# Tuning a nanobody against PurS

The target is the phosphoribosylformylglycinamidine synthase subunit PurS from a Bacillota bacterium: MKFQGKIKIKLRPSILDPHAHATMKVLQTQGYSNVESLLIGKFMEVVVEAPSLEEAENLIHLLCQEVLTNPIMEDYELEVREV

The starting nanobody, numbered sequentially along its chain: QVQLQESGGGLVQAGGSLRLSCAASGGRLSRGLMAWFRQAPGKAREFAAGISWEDGTTDYEDSVKGRFTISRDNAKNTMYLQMNSLKPEDTAVYYCAAAKGHNTRYLRRRGVYIYWGKGTQVTVSS

Computed backbone of the complex, before any changes:
């Protein structure tokens, strides 16, 4: 059976994001001084073969922790569905 | 690489207390989620208590809430489970588990834990 994982990835709150910081500076320089915050993240979709939804979820959690994200720097949220 | 080792299990009378320890070898524990799971005879392994290493957020299975306290000691690279007011139904093999991720949304999810100890037996006699 095939399952799709939708993964939202963002830097942990304690980690400074240089891209977001630089973008905020540009926004303020261009007159958008009422922009209070900016968060830039990643979105991934992965398709896996697994015998069940639970096993697909476990596999994708493993992939996130080992390969798809950096657990030191990033947090992820996962949703899985059969496809 | 990282190996988890539980200690502190044993035989105790109902109403008594035990303190379980979980130490890492072969490297430092990741600063992610950690938990204690337990497996009673003939039952599935179930979540008992969990902690976020990063911010100290804790969660407990309802049947142990108020009796068990999970904690960590960063200097000793060790997690603890203080078990008070023990009941015969607390008899189980207790497993220490660790994940690399930090999201407390998954604190109870068995499948997020990638490092497991071999377990320590806790037996509570009536």
């Amino acid at each position: 059976m095939k399952f799709q994982g939708k993964i939202k990835i963002k830097l942990r709150p304690s980690i400074l994001d240089p891209h977001a910081h630089a973008t905020m500076k540009v926004l303020q320089t261009q007159g958008y001084s009422n922009v209070e915050s900016l968060l830039i993240g990643k979105f991934m979709e992965v398709v896996v073969e697994a015998p069940s939804l639970e096993e697909a979820e476990n596999l994708i959690h493993l992939l996130c922790q080992e390969v798809l994200t950096n657990p030191i720097m990033e947090d992820y949220e996962l949703e899985v569905r059969e496809v | 690489q990282v190996q988890l080792q539980e200690s502190g299990g044993g035989l105790v009378q109902a109403g008594g207390s035990l303190r379980l320890s979980c130490a890492a070898s072969g490297g430092r524990l990741s600063r992610g989620l950690m938990a204690w799971f337990r497996q009673a005879p003939g039952k599935a392994r179930e979540f008992a208590a969990g902690i976020s290493w990063e911010d100290g957020t804790t969660d407990y299975e309802d049947s142990v809430k108020g009796r068990f306290t999970i904690s960590r000691d960063n200097a000793k690279n060790t997690m603890y489970l203080q078990m008070n007011s023990l009941k015969p139904e607390d008899t189980a093999v207790y497993y220490c588990a660790a994940a690399k991720g930090h999201n407390t949304r998954y604190l109870r999810r068995r499948g997020v834990y990638i490092y497991w100890g071999k377990g320590t037996q806790v037996t509570v006699s009536s």

Every structure and binding outcome here is a computer prediction, not a measurement.

1. The first variant is G111→P, in CDR3, where the glycine only grazes N58 and H61 on the target's helix. Predicted affinity rises sharply, and this becomes the working design. The proline rests against E57 and N58, with a backbone hydrogen bond to N58. Binder Y113 and Y115 gain hydrogen bonds to N58 and E66, and I114 reaches E66, although G101 and N103 lose hydrogen bonds and R109 leaves H61. Proline's ring restricts the backbone, so it may hold the loop in a shape that suits the helix.

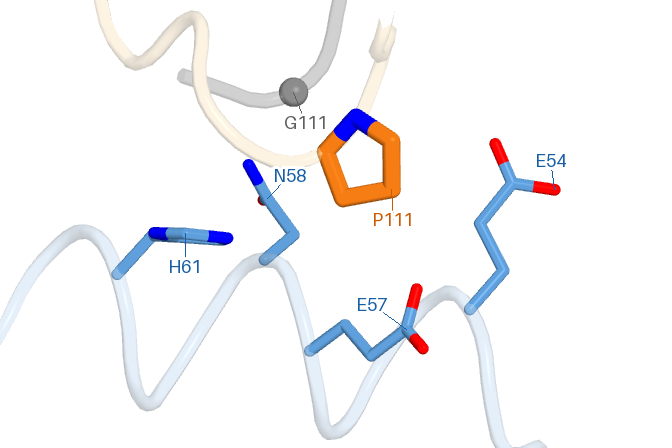
G111→P beside target E54, E57, N58 and H61, with the old side chain gray, the new one orange and the target's residues blue. These views use one predicted model apiece and draw its polar contacts as dashes; some don't hold up in repeat predictions, and the text doesn't count them.

2. Next comes H102→W + P111→N + I114→T. H102 touches target R12 and hydrogen-bonds to the backbone of P71, P111 sits on E57 and N58, and I114 lies across L62, Q65 and E66. This is a much poorer predicted binder, with no reliable placement on the target. Losing the rigid proline or the greasy isoleucine could be responsible, as could the bulky tryptophan.

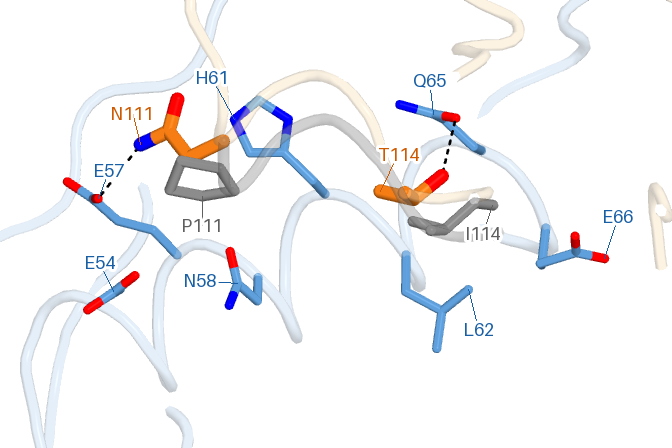
I114→T and P111→N along the target stretch from E54 to E66.

3. V112→A trims a valine that touches target H61 and hydrogen-bonds to Q65 through its backbone. Predicted affinity holds steady, and the working design keeps valine. Alanine makes the same contacts, suggesting that valine's extra methyl groups contribute little.

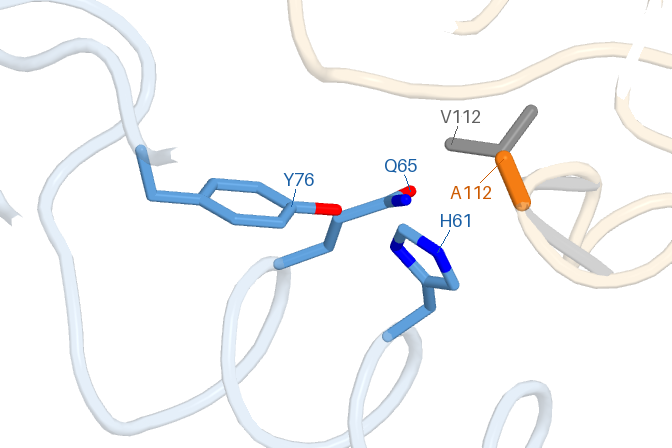
V112→A with target H61, Q65 and Y76.

4. In H102→A + Y106→W + R109→M, the histidine's partners are target R12 and P71, the tyrosine lies on H61 and hydrogen-bonds to the L78 backbone, and the arginine forms a salt bridge with E57. The combination is predicted to impair binding severely, and no dependable complex emerges. Methionine cannot form that salt bridge and tryptophan lacks tyrosine's hydroxyl, but the individual costs are unknown.

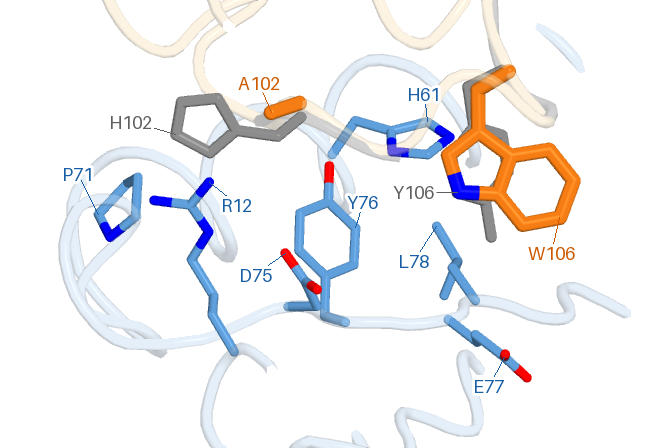
Y106→W and H102→A laid onto the earlier design's pose, near target R12, H61, P71 and D75 through L78.

5. E54→R + R110→H + I114→L touches both CDR2 and CDR3. The binder's E54 pairs with target R12, R110 pairs with the target's own E54, and I114 covers L62, Q65 and E66. Predicted affinity falls steeply, leaving the pose uncertain. Charge is a plausible cause: the new arginine would repel R12, and histidine is mostly uncharged at neutral pH. Leucine's different shape may also matter.

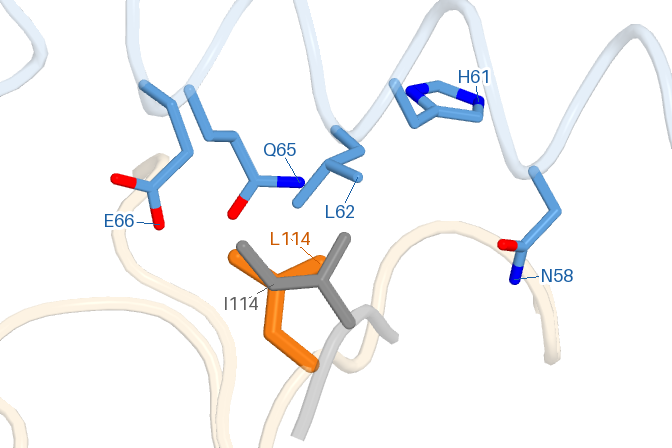
I114→L with target N58, H61, L62, Q65 and E66.

6. G101→N + R110→K + I114→R replaces a glycine that brushes target Q65, the arginine paired with target E54, and the isoleucine on L62, Q65 and E66. The result is a far poorer predicted binder. N101 hydrogen-bonds to the Y76 backbone, R114 shifts toward N58 and H61, and H102 trades its bond to P71 for bonds to D75. K110 finds no lasting partner, and binder P111 and Y113 lose their backbone bonds to N58. The new contacts apparently fail to make up for a disturbed fit along the helix.

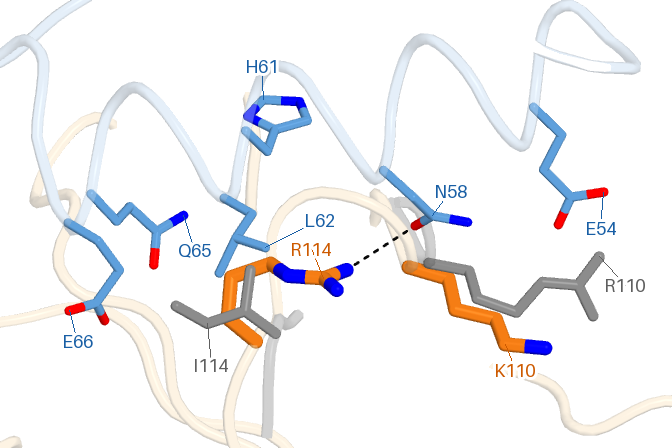
I114→R and R110→K with target E54, N58, H61, L62, Q65 and E66.

7. With R105→L + V112→I + I114→D, the residues replaced are an arginine paired with E77 on the target's strand, the valine at H61 and Q65, and the isoleucine beside them. Predicted affinity decreases greatly, and the binder cannot be placed with confidence. Leucine gives up a salt bridge, while aspartate would bring negative charge close to target E66. Either could hurt, and the larger residue at 112 might too.

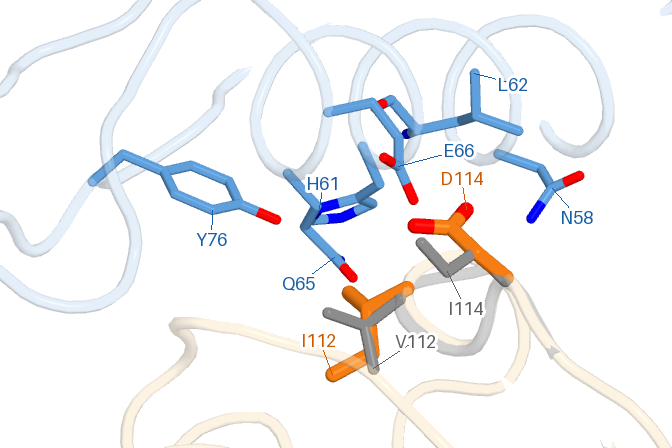
I114→D and V112→I laid onto the earlier design's pose, near target N58, H61, L62, Q65, E66 and Y76.

8. I114→T now appears alone, changing the side chain that spans target L62, Q65 and E66. It is predicted to impair binding heavily. Threonine loses L62 and only skims the other two, although binder N103 and Y106 gain contacts with Y76 and E77. It branches like isoleucine but is smaller and polar, so this patch probably needs hydrophobic bulk. This mutation could be enough to explain variant 2.

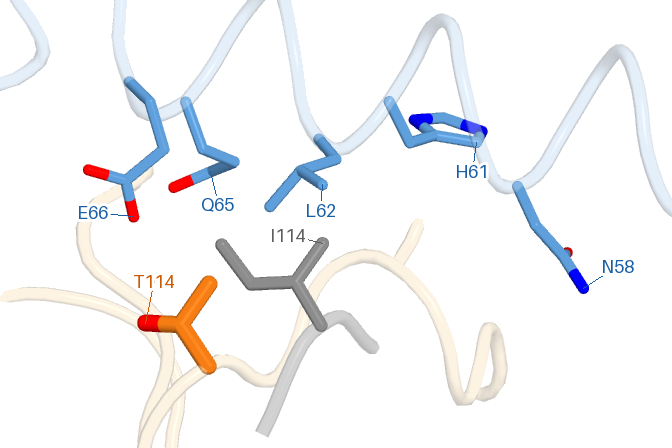
I114→T with target N58, H61, L62, Q65 and E66.

9. R110→K + V112→I + Y113→H alters the salt bridge partner of target E54 and the residues whose backbones bond to Q65 and N58. Predicted affinity drops a long way, and no trustworthy pose remains. Backbone bonds need no particular side chain, but they do need precise placement, which the changes at 112 or 113 might upset.

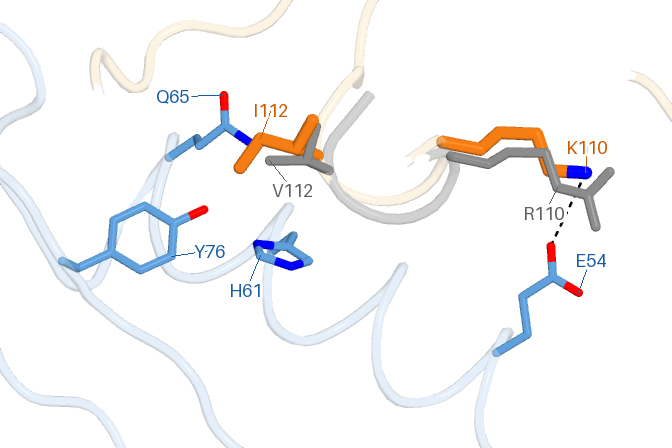
V112→I and R110→K with target E54, H61, Q65 and Y76.

10. R110→K by itself swaps the arginine that pairs with target E54. Predicted affinity is essentially unchanged, and arginine stays. Lysine keeps the salt bridge, and binder H102 adds a hydrogen bond to R12. Either positive side chain seems to serve, which points to the accompanying mutations, or the combinations, in variants 6 and 9.

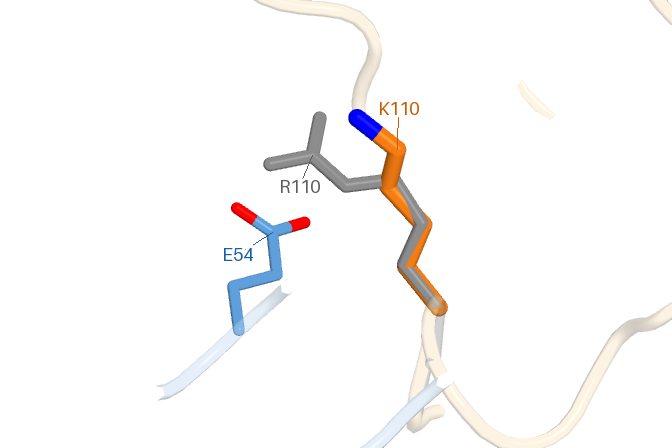
R110→K with target E54.

11. L29→S + G101→T + V112→A combines a CDR1 leucine that has no stable target contact, the glycine near Q65 and the valine at H61 and Q65. This is a better predicted binder and becomes the working design. S29 makes no lasting contact, T101 lightly touches Q65, P71 and Y76, and A112 keeps valine's contacts. Binder R105 packs against E77, while H102 loses its bond to P71. V112→A alone made no difference, so the gain may involve the other two, perhaps with threonine steadying the loop, but the contacts do not settle it.

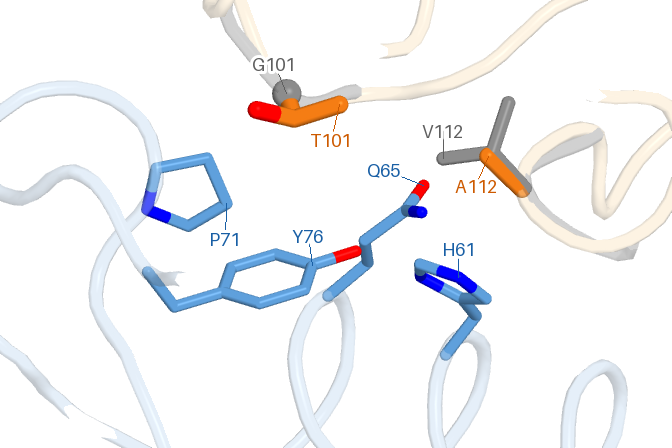
V112→A and G101→T with target H61, Q65, P71 and Y76.

12. S30→G removes a CDR1 side chain with no regular partner on the target. Predicted affinity stays about level, and the mutation is not kept. Glycine has no partner either, and any extra flexibility seems harmless here.

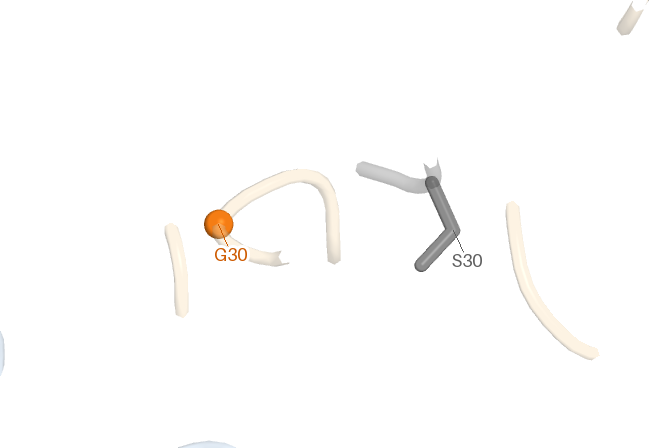
S30→G, with the old binder laid onto the new pose and no target residue close enough to draw.

13. R31→I replaces a charged CDR1 residue that also lacks a steady contact. The variant is neither a better nor a poorer predicted binder, so R31 remains. Isoleucine does not engage the target, and binder T101 settles against Q65 without evident benefit.

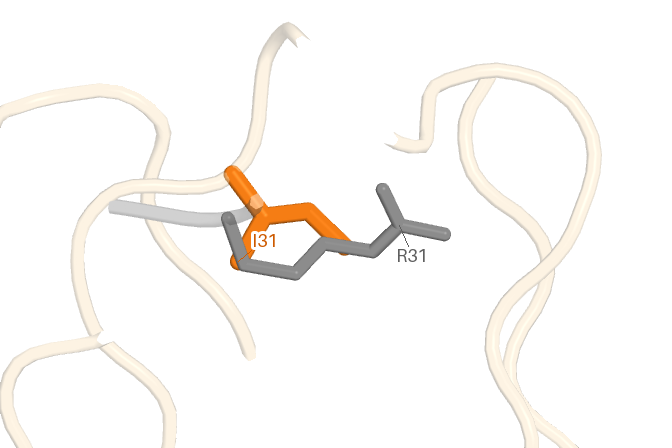
R31→I, with no target residue close enough to draw.

14. T57→R changes a CDR2 threonine that makes no consistent contact. Predicted affinity hardly moves, and the working design stands. The arginine finds no partner, though T101 again rests on target Q65. Positive charge probably needs an acidic residue within reach to be useful.

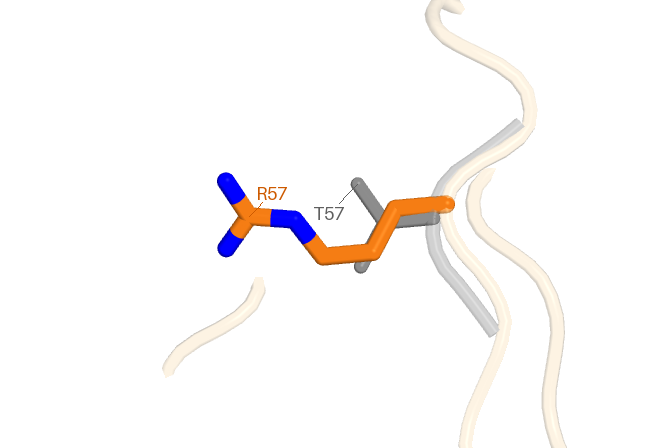
T57→R, with no target residue near enough to show.

15. R28→V + R105→Y + P111→E replaces a CDR1 arginine with no stable contact, the arginine paired with target E77, and the proline on E57 and N58. The predicted loss of affinity is large, and the pose becomes unreliable. Tyrosine cannot supply the salt bridge, and glutamate would both loosen the loop and bring negative charge near target E54 and E57. Their shares of the loss cannot be separated.

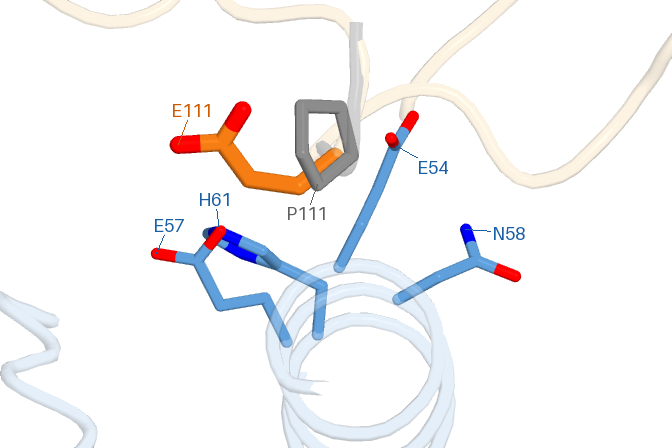
P111→E laid onto the earlier design's pose, near target E54, E57, N58 and H61.

16. In E54→Y + Y106→I + R110→K, the binder's E54 pairs with target R12, Y106 touches H61 and Y76 and bonds to the L78 backbone, and R110 pairs with target E54. This variant is a much poorer predicted binder, without a convincing pose. Since R110→K was tolerated alone, the likelier causes are the lost charge opposite R12 and the lost aromatic ring and hydroxyl at 106.

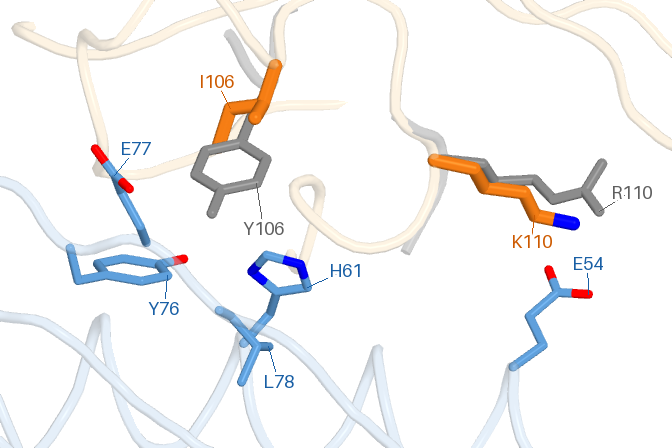
Y106→I and R110→K laid onto the earlier design's pose, near target E54, H61, Y76, E77 and L78.

17. R28→T changes only the CDR1 arginine, which has no steady hold on the target. Predicted affinity is much the same, and R28 is retained. Threonine makes no lasting contact either, which suggests that the trouble in variant 15 lay in CDR3.

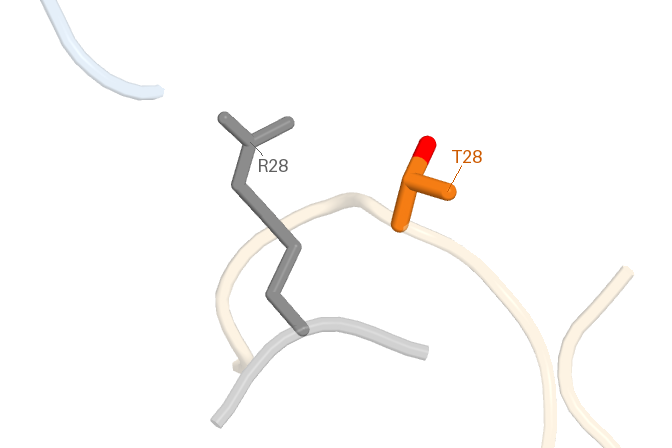
R28→T, with the old binder laid onto the new pose and no target residue near enough to show.

18. A99→Y enlarges a CDR3 alanine that just reaches target Q65. Predicted affinity decreases, so alanine stays. The tyrosine packs against Q65 and Y76, binder T101 rests on P71, and H102 gains hydrogen bonds to R12 and D75. These added contacts do not explain the loss, though the large ring may strain the loop's fit.

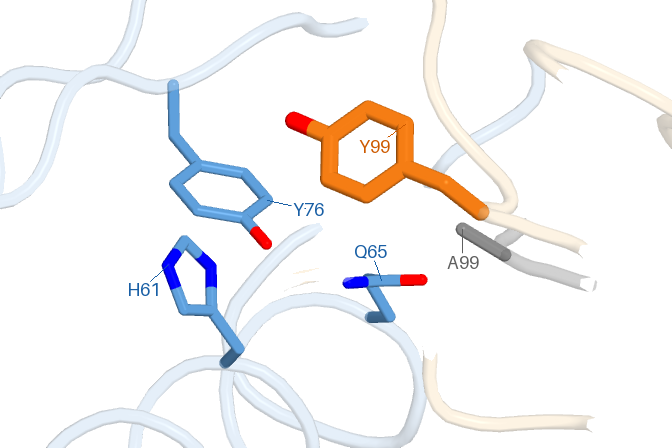
A99→Y with target H61, Q65 and Y76.

The best design overall is variant 11, carrying L29→S + G101→T + G111→P + V112→A. It is a far better predicted binder than the starting nanobody, with moderate confidence in the modelled interface.

Its sequence is: QVQLQESGGGLVQAGGSLRLSCAASGGRSSRGLMAWFRQAPGKAREFAAGISWEDGTTDYEDSVKGRFTISRDNAKNTMYLQMNSLKPEDTAVYYCAAAKTHNTRYLRRRPAYIYWGKGTQVTVSS

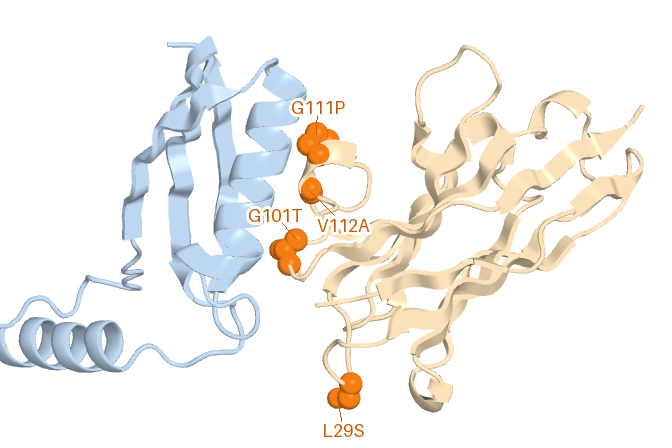
The whole final complex, with the target pale blue, the binder pale orange and the side chains that differ from the start as orange spheres.

What does PurS want from a binder? The predictions favor a CDR3 fitted closely along the helix from target E54 to E66. The clearest preferences are proline at binder position 111, against E57 and N58, and hydrophobic isoleucine at 114, over L62, Q65 and E66. Backbone hydrogen bonds from 111 and 113 to N58, and from 100 and 112 to Q65, accompany that fit, and Y115 bonds to E66. Valine and alanine both suit 112, while isoleucine appeared there only in poorer combinations.

The favored designs also match the target's charges. Binder K100, R105, R109 and R110 meet target E66, E77, E57 and E54, respectively, and lysine also serves at 110. Binder E54 and H102 meet target R12, and the aromatic Y106 links H61 on the helix to Y76 and L78 on the strand. Apart from 110, these positions were changed only in combinations or not at all, so their individual importance is inferred.

The predictions argue against a small polar residue at 114, a bulky ring at 99, and combinations that remove the proline or break the charge pairs. Single mutations at 28, 30, 31 and 57 offer no predicted gain, and extra contacts alone are no sign of a better design.